# Editing a nanobody against a MerR family regulator

The target was a MerR family transcriptional regulator from Helicobacter rodentium, and the sequence used may represent only one domain of it.

Target sequence: MTYTILEAEHKSGIPSRKIRFWLDKGLFPNIYKDKNGVRLFNQKDIDWLCWINLYRELGMSIKELKYYKDLCEKGDDTLRERLKIIQAQKKKNLAQLAKAQENIAM

Starting nanobody (VHH) sequence: QVQLQESGGGLVQPGGSLRLSCAASGSTIEDNVMGWYRQAPGKQREPVAISDPAGLINYAEPVKGRFTISRDNAQNKVYLQMNSLKPEDTAVYYCWLLEFANPRSSWGQGTQVTVSS

The two are predicted to dock like this:
Amino acid sequence: MTYTILEAEHKSGIPSRKIRFWLDKGLFPNIYKDKNGVRLFNQKDIDWLCWINLYRELGMSIKELKYYKDLCEKGDDTLRERLKIIQAQKKKNLAQLAKAQENIAM
Amino acid sequence: QVQLQESGGGLVQPGGSLRLSCAASGSTIEDNVMGWYRQAPGKQREPVAISDPAGLINYAEPVKGRFTISRDNAQNKVYLQMNSLKPEDTAVYYCWLLEFANPRSSWGQGTQVTVSS
């Protein structure tokens, strides 16, 4: 089952404009295109859109997201490295929160 | 096969509170991304609160400070505490599970929340 970008928006809740931005940034280099060049999403792509949306909101860069996605394509051997990437993002977010709280308490 | 069942929706006055619950079966929530989405009439489904298995939490801007997502790994449940509810929070709220290591979504059936005088 494949979906147009509008159908992907309806299934994910992610605006089509944001999805197109990620396509243009190369986050889906192997996305299926029909004979007319229309991009078609499968369910795995929809799940990746949701994952990417989450970690963009948490502050991961496009470069980091591409790297993480490439690691997933390599299979379970990269799981430890993938967890390190997410833990590093958590550390950044917690440090930013702690700094903001310190400034308010002064 | 992952199944998600929401409960706790209903009708509430502005300024009121509700607590949504999501019971998961077929997979453990501890290892997965859990979240709540909502869909208001005539609008696209949008994320509300998302919690990853490492403990990172993201809230949509309109709900920050009012909504809190939490987990009970022992009971395999996720909650959404909704305080200071506004009419614009009126929507069907969906529990969502995303498998962390290799993304795959599962959705609940939804529970209606209506904020009206």

Residues are numbered sequentially along each chain, not by an antibody convention. All structures and all effects of edits were computed predictions, not measurements.

The site was largely helical. In the starting model, the binder's third complementarity-determining region (CDR3) supplied much of the interface: W96 lay against target C50, L98 against target D47 and W51, F100 against target Y55 and I86, and P103 against target D47, W48 and W51. Hydrogen bonds joined binder S105 to target D47, and the backbone of binder A101 to target R82.

Outside that loop, binder V33 and I50 met target L54, binder L56 rested on target L58 and N93, and binder Q44 hydrogen-bonded to target H10. Each mutant was made from the best design so far, called the reference, and compared with it.

## L98Q

L98Q is worth a look, because it was predicted to impair binding severely. In the reference, this CDR3 leucine lay against target D47 and W51, whereas the mutant could not be placed reliably on the target. Glutamine is close to leucine in size, but its amide needs hydrogen-bond partners and is probably a poor substitute beside a tryptophan ring. The starting design remained the reference.

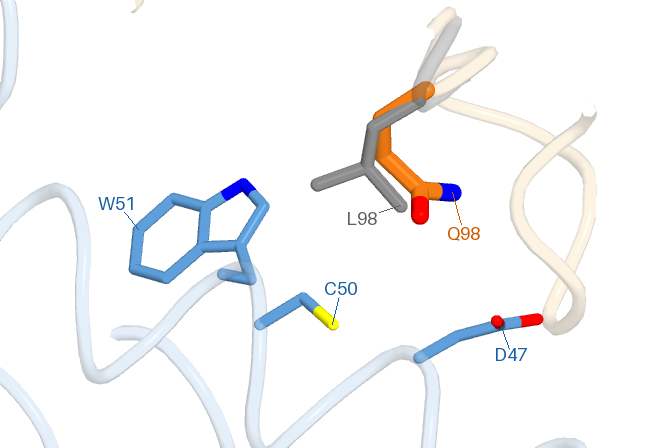
L98Q is shown near target D47, C50 and W51, with the mutant laid onto the earlier design's pose, the old side chain gray, the new one orange and target residues blue. Each close-up shows one of several predicted models, with close polar atoms joined by dashes; the description keeps to bonds found in a majority of the models.

## N58L

When the binder took on N58L, its predicted engagement with the target was enhanced. The asparagine, in CDR2, had only grazed target E57, while the leucine settled against it. Although glutamate ends in a charge, its methylene groups offer a nonpolar surface, which leucine may have covered more effectively. N58L was carried forward into the new reference.

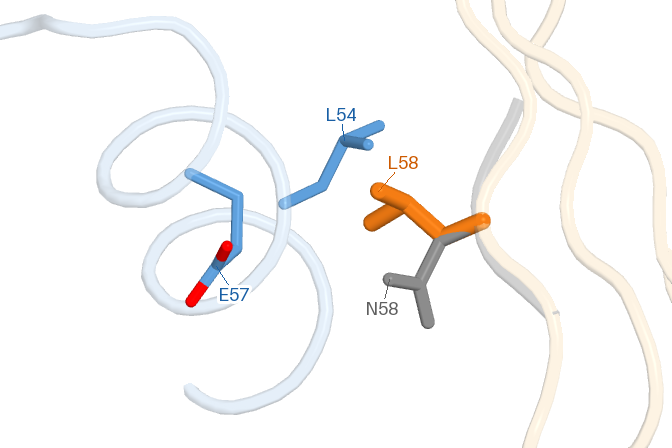
N58L is shown near target L54 and E57, with the old binder laid onto the new pose.

## P103I

On introducing P103I, what we saw was looser binding in the model. Isoleucine kept the CDR3 proline's contacts with target D47, W48 and W51 and also reached target C72, but binder L98 lost a contact it had made with target C50 in the reference. Proline restricts the backbone, so replacing it may have altered how the loop sat. An added contact need not improve an interface, and this edit was dropped.

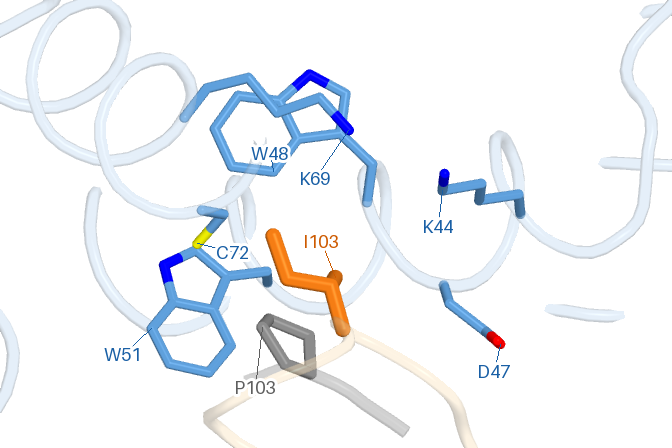
P103I is shown among target residues including D47, W48, W51 and C72.

## V33F

With V33F in place, predicted binding was much weaker than for the reference. The CDR1 valine had rested on target L54, and the mutant had no dependable bound arrangement. A phenyl ring needs considerably more room than valine, so crowding around target L54 is a plausible cause. Valine was retained.

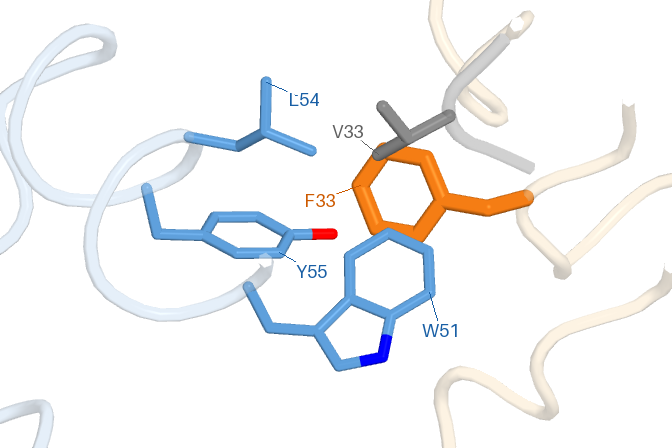
V33F is shown with target W51, L54 and Y55.

## S105H

Probably, S105H left the binder holding the target far less tightly, according to the prediction. This CDR3 serine had hydrogen-bonded to target D47 through both its backbone and its side chain. With histidine, the position of the binder became uncertain. A small hydroxyl can approach a carboxylate while the backbone stays close as well, a geometry that the larger ring may not have allowed. The edit was discarded.

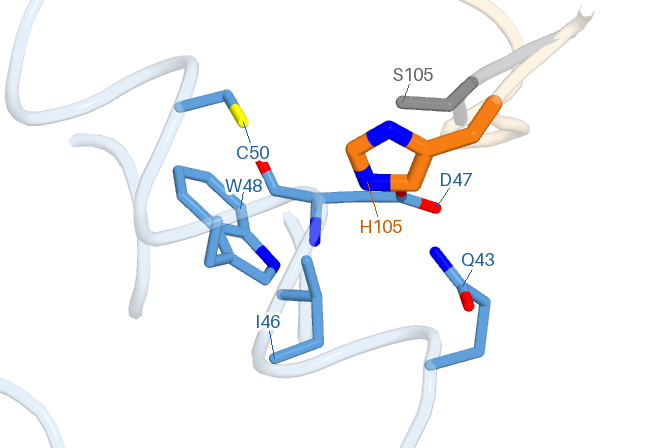
S105H is shown near target Q43, D47 and W48, with the mutant laid onto the earlier design's pose.

## P103A

Next to the reference, the P103A mutant was predicted to bind far worse. Proline had nestled against target D47, W48 and W51, but alanine yielded no trustworthy complex. Alanine removes both the backbone constraint and some nonpolar surface. Since the larger isoleucine had also fared worse, though less severely, both properties probably mattered in this part of CDR3. Proline stayed.

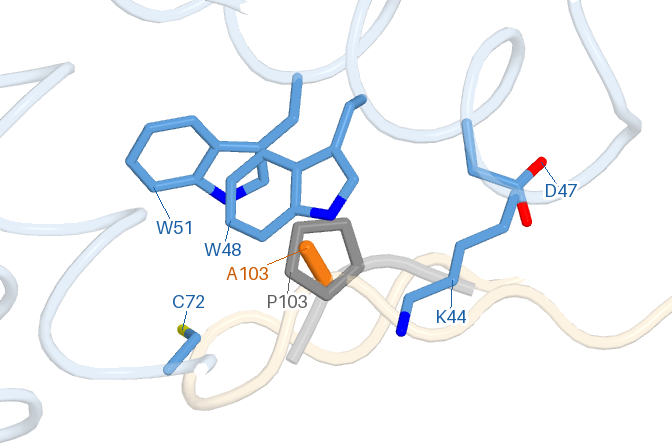
P103A is shown with target K44, D47, W48, W51 and C72.

## F100I

F100I is worth a look, because it improved the computed binding. Like the phenylalanine before it, this CDR3 isoleucine lay against target Y55 and I86 and made a backbone hydrogen bond to target W51. The unchanged contacts did not explain the gain, although a smaller hydrophobic side chain may have fitted the space more comfortably. F100I joined N58L in the reference.

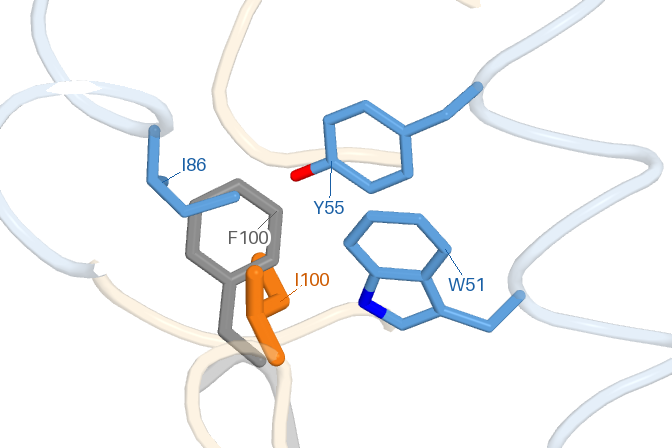
F100I is shown with target W51, Y55 and I86.

## N102V

When the binder took on N102V, its modelled engagement with the target was greatly impaired. The CDR3 asparagine had only brushed target C72 and R82, yet the mutant could not be docked with any certainty. Such light contacts hardly account for so large a loss. Asparagine tolerates backbone conformations that the branched valine disfavors, so it may have supported the shape of the loop. The reference was unchanged.

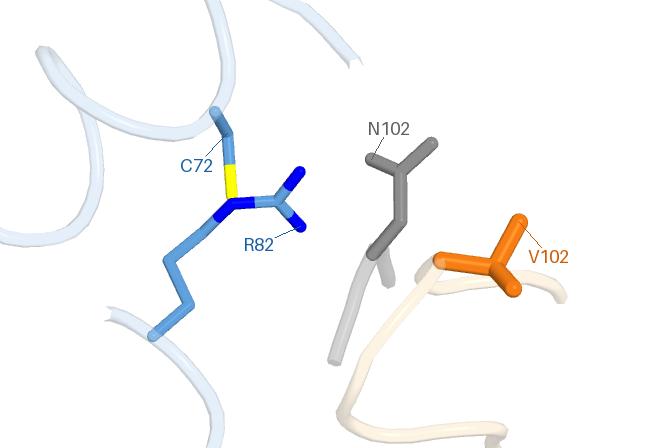
N102V is shown near target C72 and R82, with the mutant laid onto the earlier design's pose.

## L58V

On introducing L58V into the binder, what we saw was looser predicted binding. The CDR2 leucine had leaned on target E57, whereas valine made no consistent contact with the target. Valine is also hydrophobic, but it is shorter. Taken with the original asparagine, this suggested that the position benefited from both reach and nonpolar character. Leucine was kept.

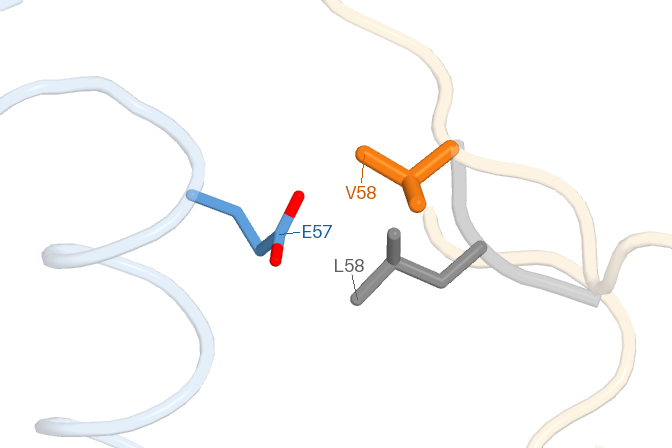
Binder L58V is shown with target E57.

## L98M

With L98M in place, computed binding was weaker than for the reference. Leucine had touched target D47, C50 and W51, and methionine kept C50 and W51 but lost D47. The penalty was milder than for glutamine, consistent with a need for a hydrophobic residue at this CDR3 position. Leucine's branched shape apparently suited the surface better than a flexible, unbranched chain, and it was retained.

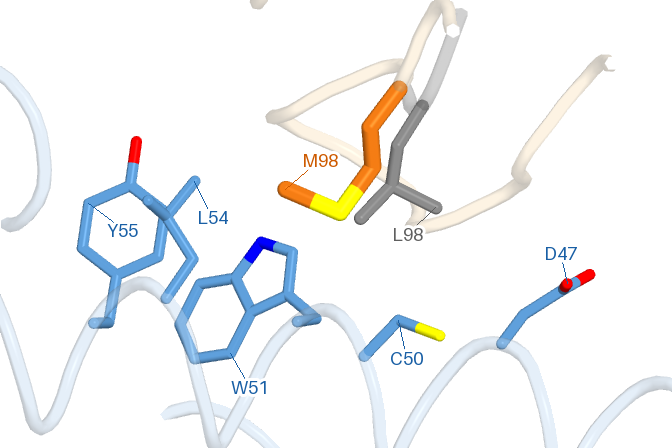
L98M is shown among target residues including D47, C50 and W51.

## D52I

Probably, D52I left the binder holding the target about as tightly as before, judging by the model. Aspartate and isoleucine at this CDR2 position both lay against target L54 and L58. A hydrophobic residue might seem the natural partner for these leucines, but exchanging the charge for hydrocarbon brought no clear advantage. The edit was not carried forward.

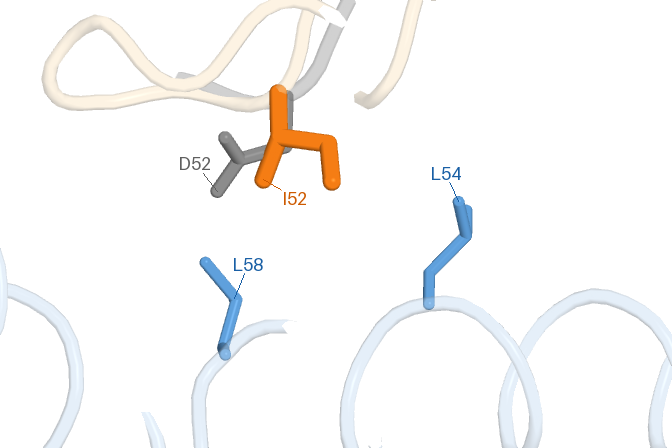
D52I is shown with target L54 and L58.

## N102S

Next to the reference, the N102S mutant was expected to bind worse. Serine preserved the asparagine's glancing contacts with target C72 and R82 and added an equally faint one with target W48, so the contacts offered little explanation. A small polar residue was less damaging than valine, but it may still have lacked whatever support the amide gave CDR3. Asparagine stayed.

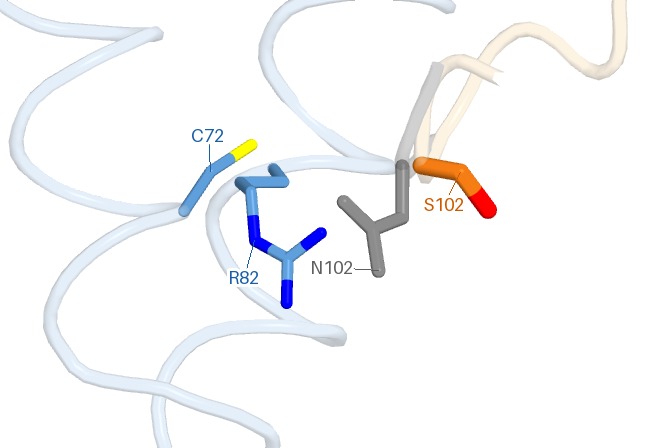
N102S is shown with target C72 and R82.

## N102W

N102W is worth a look, because it sharply impaired binding in the prediction. Beyond the asparagine's neighbors, target C72 and R82, tryptophan reached target W48, D76 and L79, but it only skimmed all of them. Binder I100 also gained packing against target W51, which did not rescue the mutant. Together with valine and serine, this pointed to a preference for a compact polar residue, specifically asparagine, perhaps for reasons of loop geometry. The edit was rejected.

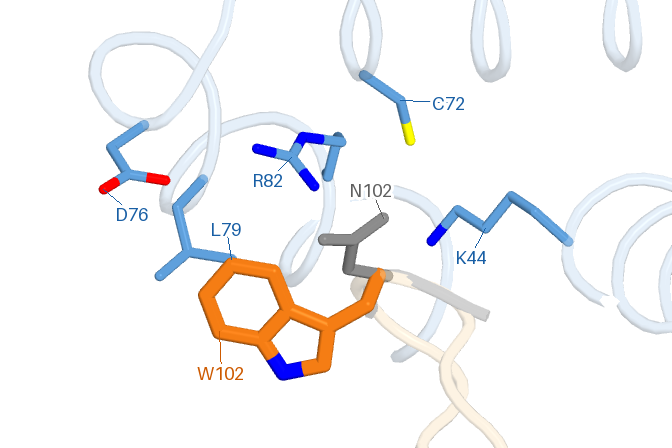
N102W is shown with target K44, C72, D76, L79 and R82.

## S105N

When the binder took on S105N, its predicted engagement with the target was badly impaired. The serine's backbone and hydroxyl had both bonded to target D47, while the mutant gave no reliable binding geometry. Asparagine and histidine can each donate hydrogen bonds, yet neither could stand in for serine. The likely requirement at this CDR3 position was therefore a very short donor, and serine was kept.

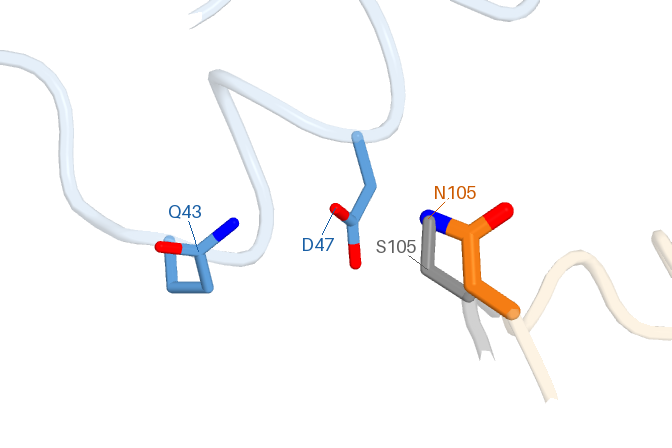
S105N is shown with target Q43 and D47.

## A54D

On introducing A54D, what we saw was much looser modelled binding. The binder's CDR2 alanine had sat against target K90 and N93. Aspartate kept the contact with K90 and formed a salt bridge to it, but no longer met N93. The cost of stripping water from a carboxylate may have outweighed the attraction, although the contacts alone did not explain the size of the loss. Alanine remained.

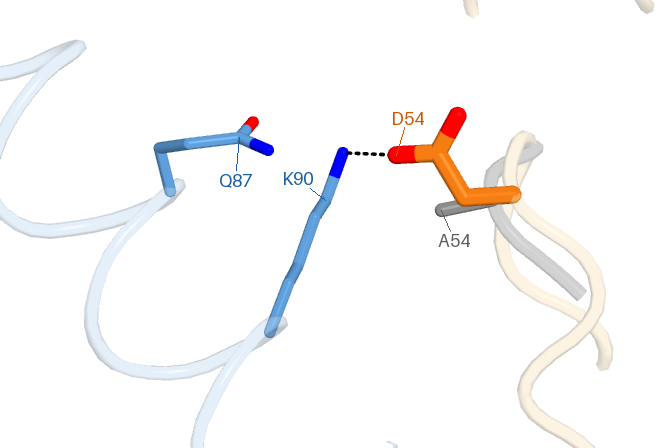
A54D is shown near target Q87 and K90, with the old binder laid onto the new pose.

## D52E

With D52E in place, predicted binding was stronger than for the reference. Aspartate had contacted target L54 and L58, while glutamate contacted only target L58, so the gain was not evident from the contacts. The extra methylene may have let the charge sit farther from the nonpolar surface. That inference is tentative, because removing the charge with isoleucine had not helped. D52E joined N58L and F100I in the reference.

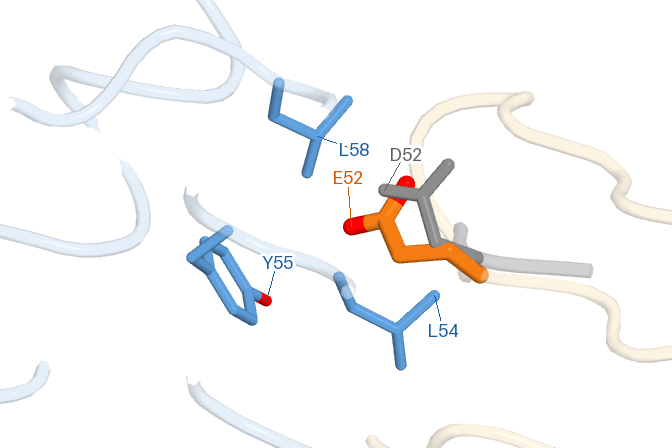
D52E is shown with target L54, Y55 and L58.

## L56W

Probably, L56W left the binder holding the target less tightly, as computed. The CDR2 leucine had lain across target E57 and L58, whereas tryptophan kept only target L58. In the binder's framework, P47 also lost its contact with target G13, suggesting that the bulky ring shifted the way the nanobody sat. The edit was not kept.

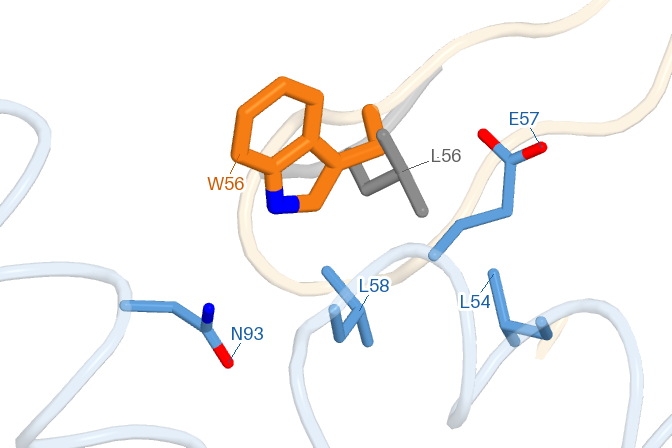
L56W is shown with target L54, E57, L58 and N93.

## The design with D52E, N58L and F100I

The best design overall carried D52E, N58L and F100I. It was predicted to bind far better than the starting nanobody, and its interface was modelled with confidence.

Final sequence: QVQLQESGGGLVQPGGSLRLSCAASGSTIEDNVMGWYRQAPGKQREPVAISEPAGLILYAEPVKGRFTISRDNAQNKVYLQMNSLKPEDTAVYYCWLLEIANPRSSWGQGTQVTVSS

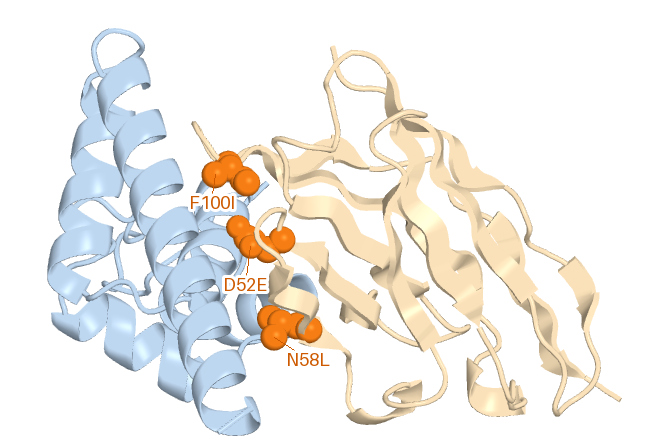
The whole final complex is shown with the target pale blue, the binder pale orange and the side chains changed by D52E, N58L and F100I as orange spheres.

## What this target wants from a binder

The predictions favored a closely fitted CDR3 over target D47, W48, C50 and W51. Binder L98 and P103 supplied nonpolar shapes that no tested substitute matched, W96 lay against target C50, and the small hydroxyl of binder S105 bonded to target D47. Isoleucine was preferred to phenylalanine at binder position 100, beside target I86. Backbone hydrogen bonds tied binder I100 to target W51 and binder A101 to target Y68 and R82. Asparagine was favored at binder position 102 despite its slight contact.

Around target L54, E57 and L58, the predictions favored moderately sized side chains on the binder: valine at 33, glutamate at 52, and leucine at 56 and 58. The last of these was favored even though its packing against target E57 was not among the final model's contacts. Alanine was preferred to aspartate at binder position 54, facing target K90.

The changes to avoid in the binder, by these predictions, were large rings at 33, 56, 102 and 105, a polar amide at 98 or 105, a negative charge at 54, and loss of the proline at 103. Neither extra contacts nor a new salt bridge guaranteed better predicted binding, and the gains came from modest changes in side-chain length, shape and polarity.